User: A glutamine stands out on a strand of my target, the PC4 (transcriptional coactivator p15) C-terminal domain-containing protein from Lachnospiraceae. How does this nanobody meet it?

Target: MPDLKYNIIQTLAVLPAVGKWHKELNLIEWGDRKAKYDIRGWNKDRSEMTKGITLSKEEMEYLKESIGGIEI

Starting nanobody: QVQLVESGGGLVQAGGSLRLSCTASGYTFSEGSNAWYRQAPGKERELVAAINLYDNTYYADSVKGRFTISRDNTKNTVSLQMDSLKPEDTAVYYCNANYFDEATPELYRFWGQGTQVTVSS

Predicted complex (target, then binder):
Amino acid sequence: MPDLKYNIIQTLAVLPAVGKWHKELNLIEWGDRKAKYDIRGWNKDRSEMTKGITLSKEEMEYLKESIGGIEI
Amino acid sequence: QVQLVESGGGLVQAGGSLRLSCTASGYTFSEGSNAWYRQAPGKERELVAAINLYDNTYYADSVKGRFTISRDNTKNTVSLQMDSLKPEDTAVYYCNANYFDEATPELYRFWGQGTQVTVSS
């Protein structure tokens, strides 16, 4: 993706690394857009990112409630 | 030991203002992101405002235009100016600091004990 600016407002969860990547849940602004929740992989110094998923506040609230009861 | 201590809460009439302040010991706010959360009785804690280490800010829709988060790195404080207060702003307000150690990587989340804000009609 060329030159998309982003600002990580808060990091909310960090998952254990697998190889050079670790996944993060962030509240993030992409360009000038309103901040959304985002799950994706980042390398150690956050200079590279994987493809990921961006969630609205409403989607994140629904996901949070839904995952509280799952068995793993 | 990291400690975050909130101050500035209290009782105020609707339309009034309060300024919350948070001080830290054992942690430097400029090293991570900071936020104010609130929790009304019977509800989950919700994010109100945040500021990252580059001073980029975020506000929940319910407070946008009324609340202002700021950080004073010389005093190691984070503040929330709350204007045009409404009864629905009544909650315990919590100071939060999140520090991400890129080397490990590990996330550390620190919380204050909370300060009560009560807005009467």

Expert: Structures and binding effects here are all model predictions, untested by any assay. Numbering is sequential along each chain. The glutamine, target Gln10, hydrogen-bonds with binder Ser33, Tyr37 and Asn96. Binder CDR2 covers target Asn7 to Ile9, and CDR3 covers Thr11 to Val14. Each step makes binder replacements in the current lead and is compared with it.

User: What about Asn34 to Leu in CDR1, Asn52 to Met in CDR2 and Asn98 to Leu in CDR3?

Expert: They rank far worse, with no reliable pose. Asn34 only grazes target Gln10, but Asn52 and Asn98 hydrogen-bond to the target backbone at Ile8 and Thr11. Greasy side chains cannot do that, which may explain the result.

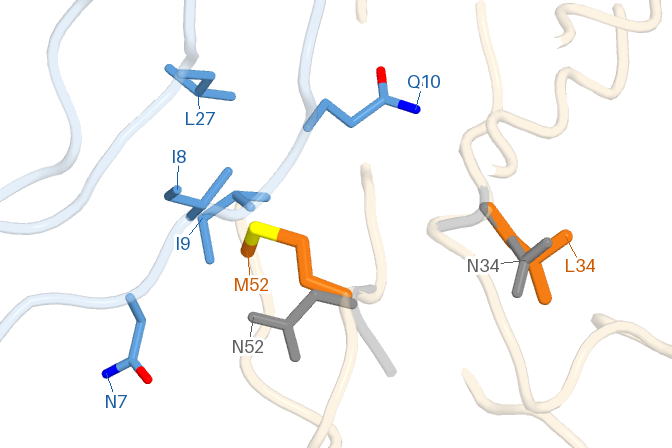
Asn52 to Met and Asn34 to Leu, overlaid on the earlier pose near target Ile8 and Gln10, with old side chains gray, new ones orange and target residues blue. These views use one predicted model apiece and draw its polar contacts as dashes; the text counts only contacts that most of the models share.

User: Phe100 to Asp, in CDR3?

Expert: The predicted effect is strongly negative, and docking becomes uncertain. The ring rests against target Val14, His22, Glu24 and Arg46. Aspartate probably covers too little and may repel Glu24.

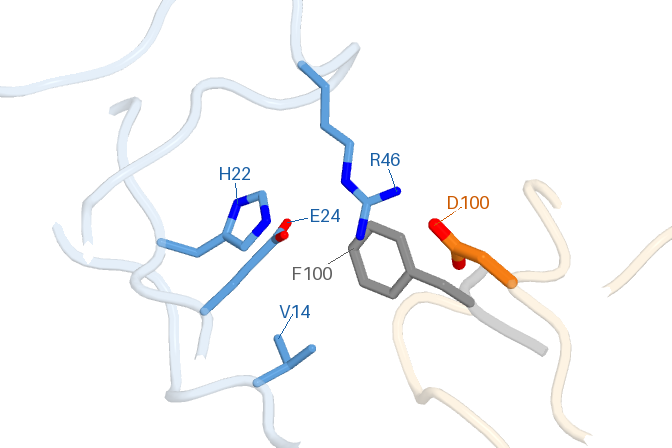
Phe100 to Asp, overlaid on the earlier pose by target Val14, His22, Glu24 and Arg46.

User: Phe29 to Leu, in CDR1?

Expert: This ranks better and becomes the current lead. Neither side chain keeps contact with the target, so contacts don't explain the gain.

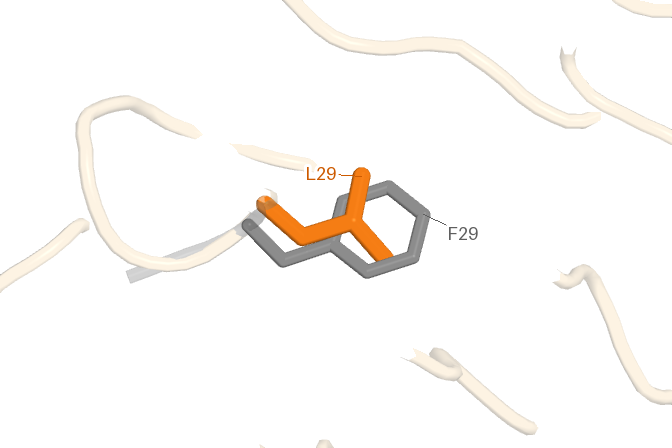
Phe29 to Leu, with no target residue close enough to draw.

User: Asn52 to Trp with Leu107 to Ile, in CDR3?

Expert: The variant is much less likely to bind, by the model, and has no dependable pose. Tryptophan may crowd target Ile8 and Ile9, while isoleucine's earlier branching may spoil leucine's fit along Thr11 to Val14.

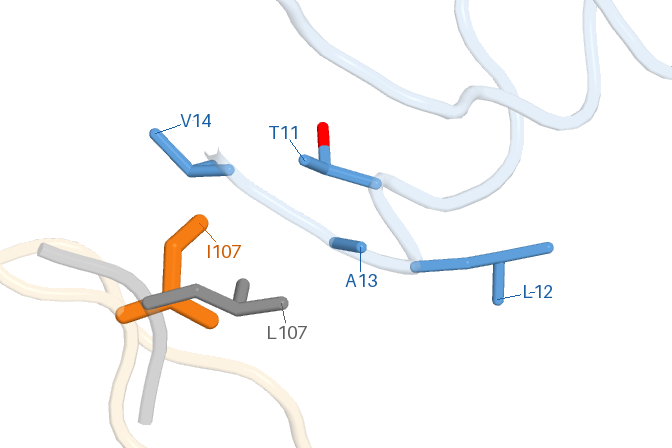
Leu107 to Ile, overlaid on the earlier pose along target Thr11 to Val14.

User: Asn34 to Pro, Leu53 to Phe in CDR2 and Glu102 to Gly in CDR3?

Expert: They are predicted to impair binding greatly. Position 53 stays off the target, and light contacts with target Gln10, Asp45 and Arg46 fade. Binder Ser33 swaps its side-chain hydrogen bond to Gln10 for a backbone one, and Arg109 gains one to target Leu12's backbone. Proline may distort CDR1.

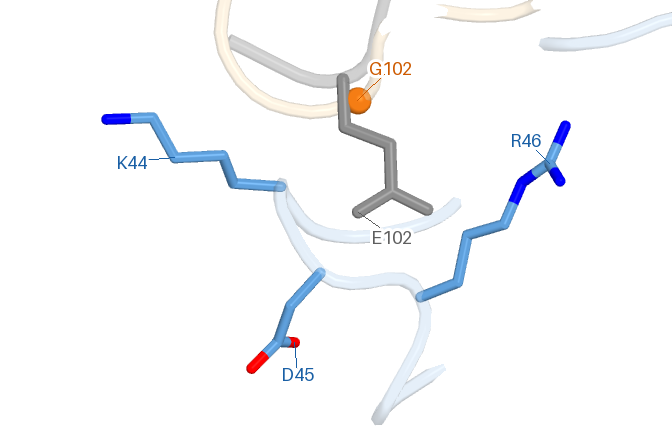
Glu102 to Gly near target Lys44, Asp45 and Arg46.

User: Ser33 to Asp and Ala35 to Val in CDR1, plus Phe100 to Asp?

Expert: These rank far worse, without a trustworthy pose. Asp100 does that alone, so this says little about the replacements beside target Gln10.

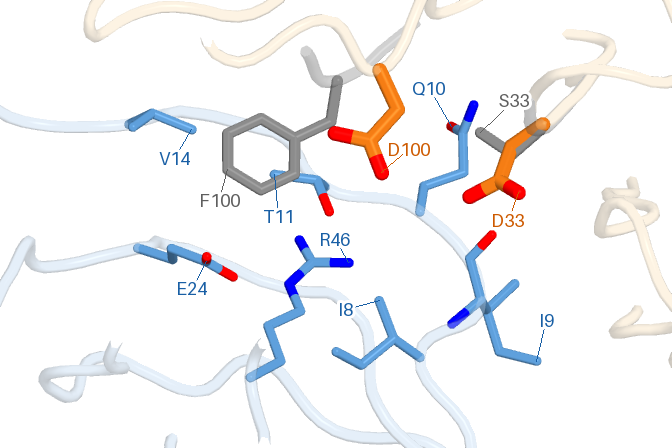
Phe100 to Asp and Ser33 to Asp, overlaid on the earlier pose near target Gln10, Val14 and Glu24.

User: Phe100 to Tyr with Ala103 to Ser, both in CDR3?

Expert: The predicted effect is neutral, so the current lead stays. Tyrosine keeps contact with target Val14 and Arg46 and hydrogen-bonds to His22 and Glu24, perhaps only repaying the cost of shedding water. Serine, like alanine, brushes target Lys44.

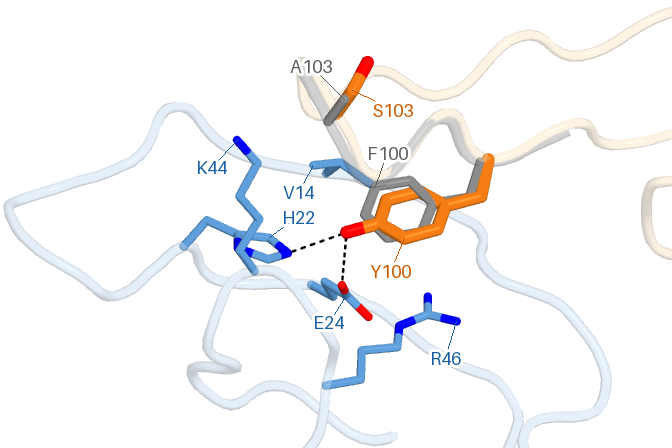
Phe100 to Tyr and Ala103 to Ser near target His22, Glu24 and Lys44.

User: Ser33 to Tyr, Ala35 to Arg and, in CDR2, Ala50 to Leu?

Expert: They rank far worse, and the model cannot place the nanobody confidently. The original residues are all small and border target Gln10, so overcrowding is plausible.

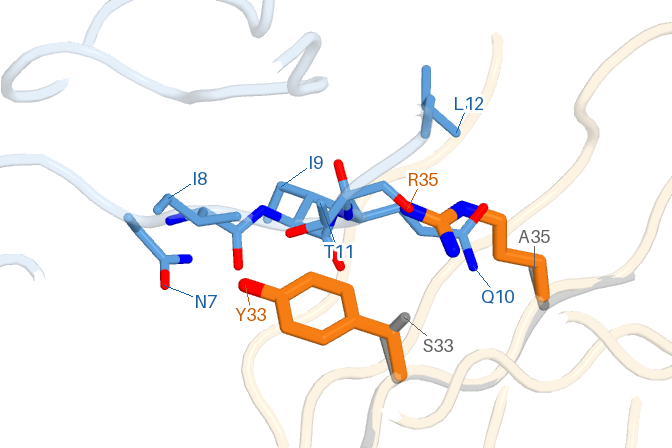
Ser33 to Tyr and Ala35 to Arg, overlaid on the earlier pose around target Gln10.

User: Asn96 to Leu, in CDR3?

Expert: It is predicted to impair binding. Leucine is similar in size but cannot hydrogen-bond to target Gln10, and binder Ser33 loses its hold there too. These polar partners seem to support each other.

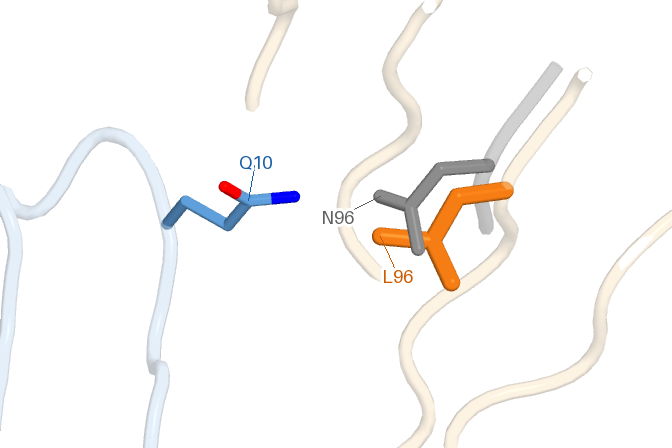
Asn96 to Leu beside target Gln10.

User: Glu102 to Pro, Pro105 to Val and Arg109 to Lys, all in CDR3?

Expert: The predicted effect is positive, and all are carried forward. Lys109 hydrogen-bonds to the backbone of target Leu12, which arginine only grazed. Val105 keeps target His22 and trades Val14 for Lys44, while binder Phe100 leaves Glu24. Pro102 brushes Lys44 and may stiffen the loop. No single replacement can take the credit.

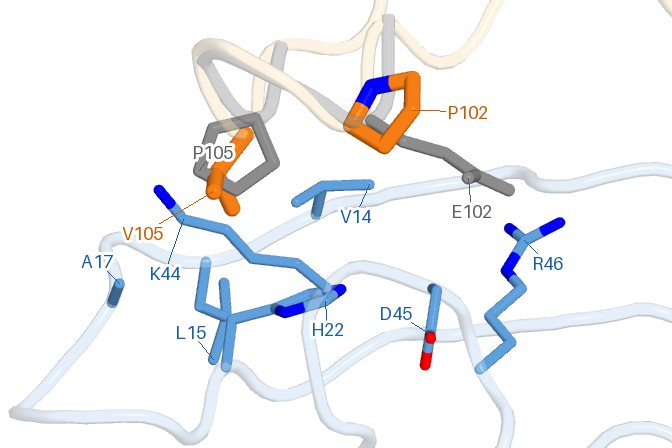
Pro105 to Val and Glu102 to Pro near target Val14, His22 and Lys44.

User: Asn52 to Tyr with Lys109 to Val?

Expert: That ranks far worse, leaving no credible pose. Both remove side chains that hydrogen-bond to the target backbone, at Ile8 and Leu12, and tyrosine may be too bulky.

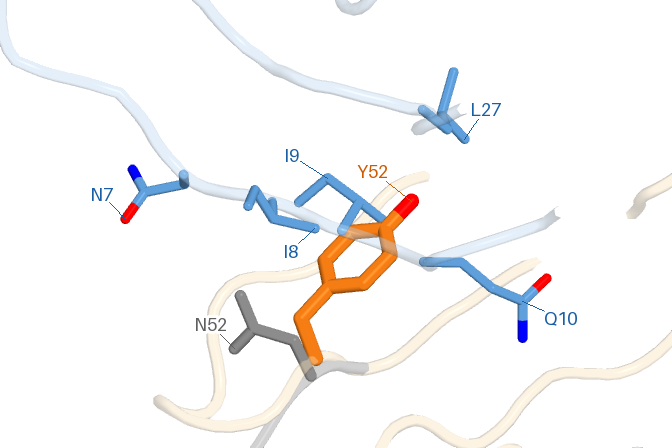
Asn52 to Tyr, overlaid on the earlier pose near target Ile8 and Ile9.

User: Ala103 to Pro with Leu107 to Lys?

Expert: The pair is far less likely to bind, by the model, and the pose is unresolved. Lysine would put a charge against target Ala13 and Val14, while proline, near Lys44, could bend the loop.

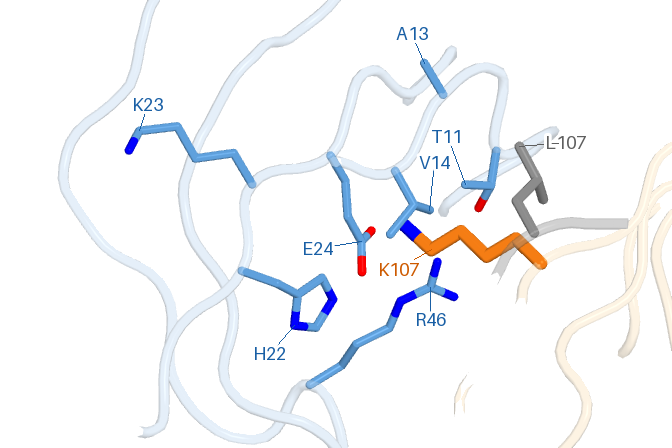
Leu107 to Lys, overlaid on the earlier pose by target Thr11, Ala13 and Val14.

User: Ser33 to Met with Lys109 to Phe?

Expert: The predicted effect is strongly negative. Methionine touches target Ile8, Gln10 and Thr11, and phenylalanine lies against Leu12, but both positions lose their hydrogen bonds. Binder Asn98 also slips off Gln10. Nonpolar contact appears a poor substitute here.

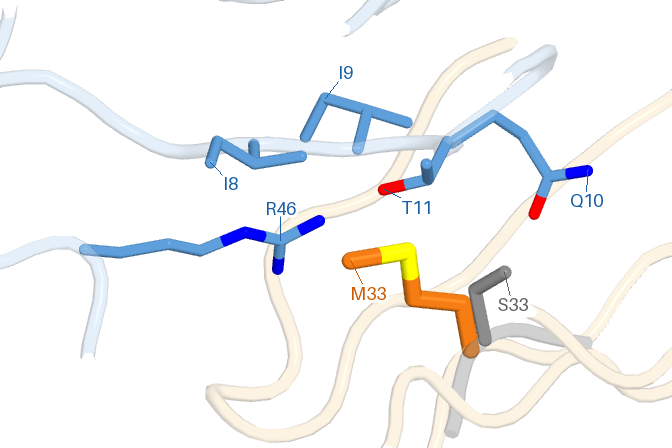
Ser33 to Met near target Ile8, Gln10 and Thr11.

User: Thr57 to His in CDR2, Asn96 to Gln and Pro102 to Gly?

Expert: They rank far worse. Gln96 still hydrogen-bonds to target Gln10, but binder Ser33 and Asn98 no longer press against it, perhaps displaced by the longer side chain. His57 merely skims target Glu29, and glycine may loosen CDR3.

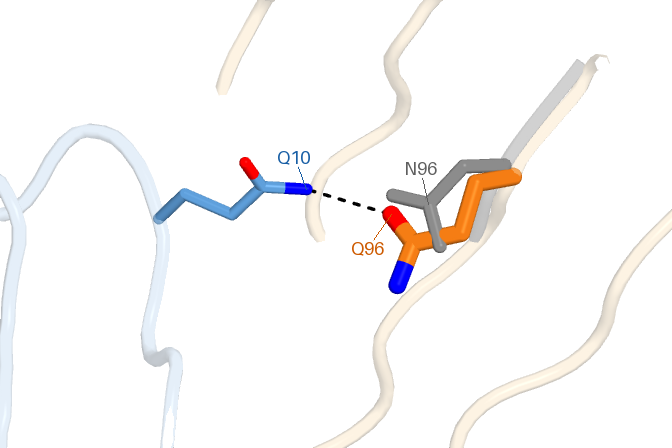
Asn96 to Gln beside target Gln10.

User: Phe100 to Leu with Leu107 to Trp?

Expert: These are predicted to impair binding severely. Leu100 keeps target Val14 but loses His22 and Arg46. Trp107 still covers Thr11 to Val14, yet binder Ser33, Asn52 and Asn98 lose packing against Ile9 or Gln10, suggesting that its bulk shifts the interface.

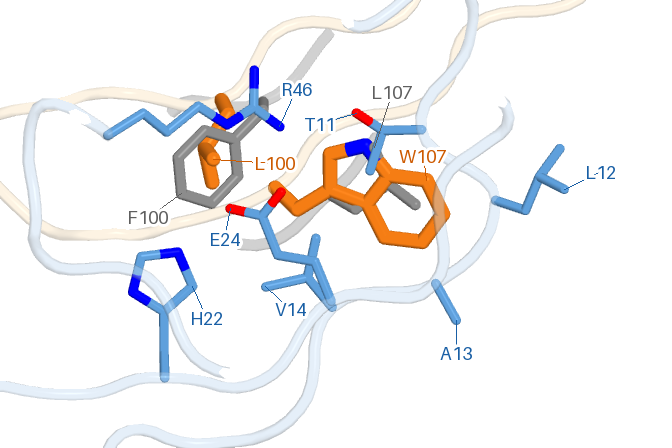
Leu107 to Trp and Phe100 to Leu near target Thr11 to Val14, His22 and Arg46.

User: Leu53 to Lys with Phe100 to Tyr?

Expert: This is more likely to bind, by the model, and becomes the current lead. Tyrosine keeps the ring's contacts, reaches target Lys44, and hydrogen-bonds to His22 and the Lys44 backbone. Lys53 has no lasting target contact. The reworked CDR3 may position tyrosine better than before, though lysine could contribute indirectly.

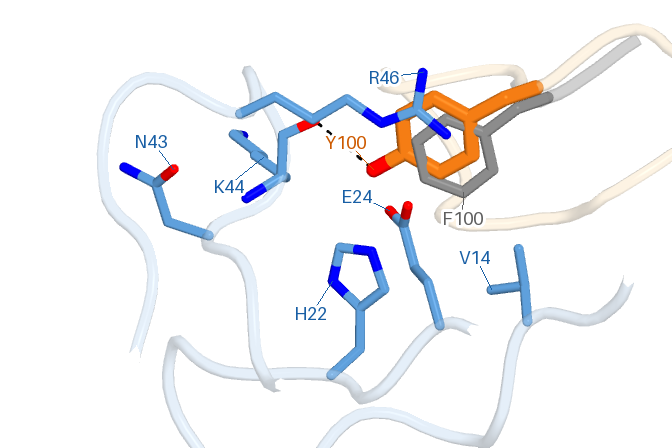
Phe100 to Tyr among target Val14, His22, Lys44 and Arg46.

User: Thr104 to Ile with Glu106 to Lys, in CDR3?

Expert: They rank about the same and are not kept. Neither position engages the target before or after.

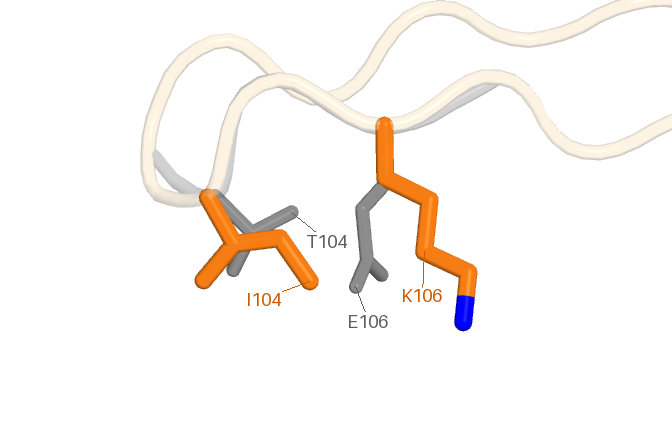
Thr104 to Ile and Glu106 to Lys, with no target residue close enough to draw.

User: Ala50 to Tyr with Tyr100 to Phe?

Expert: The pair ranks far worse, with no convincing pose. Phenylalanine lacks the hydroxyl that bonds to target His22 and Lys44, but earlier leads dock with it. That points toward Tyr50 crowding target Ile9.

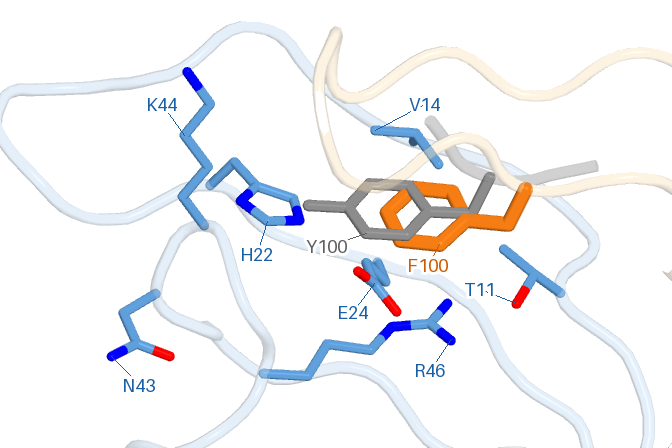
Tyr100 to Phe, overlaid on the earlier pose near target His22 and Lys44.

User: Which design is best overall?

Expert: The one with Leu29, Lys53, Tyr100, Pro102, Val105 and Lys109. It ranks far better than the start, with a confident predicted interface.

Final nanobody: QVQLVESGGGLVQAGGSLRLSCTASGYTLSEGSNAWYRQAPGKERELVAAINKYDNTYYADSVKGRFTISRDNTKNTVSLQMDSLKPEDTAVYYCNANYYDPATVELYKFWGQGTQVTVSS

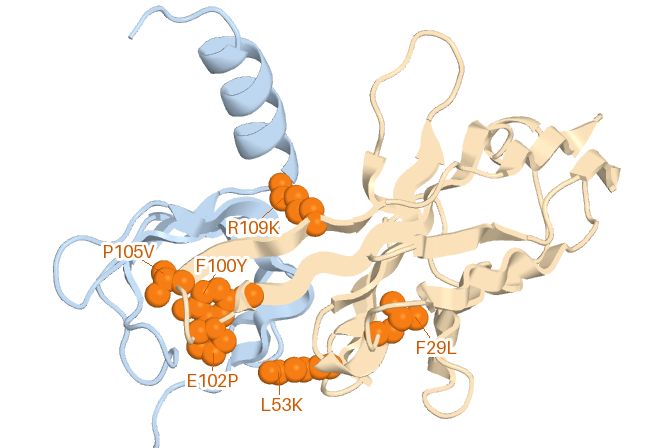
The final complex, target pale blue and binder pale orange, with side chains changed from the start as orange spheres.

User: What does this target want from a binder?

Expert: The predictions favor compact polar partners for target Gln10, namely binder Ser33 and Asn96, alongside Tyr37. They favor hydrogen bonds to the target backbone from Asn52, Asn98 and Lys109, with Leu107 along Thr11 to Val14. Position 100 suits an aromatic ring against target Val14, His22 and Arg46, with tyrosine in the best design.

Binder Tyr58 against target Ile9, Leu27 and Ala35, and salt bridges from binder Glu44 to target Lys64 and binder Asp61 to target Lys34, persist but are never varied.

The predictions disfavor Asp100 and Leu96. With less certainty, because those replacements come in groups, they also argue against bulk at binder 33, 35, 50 and 52, replacing Leu107, and trading hydrogen bonds for nonpolar contact.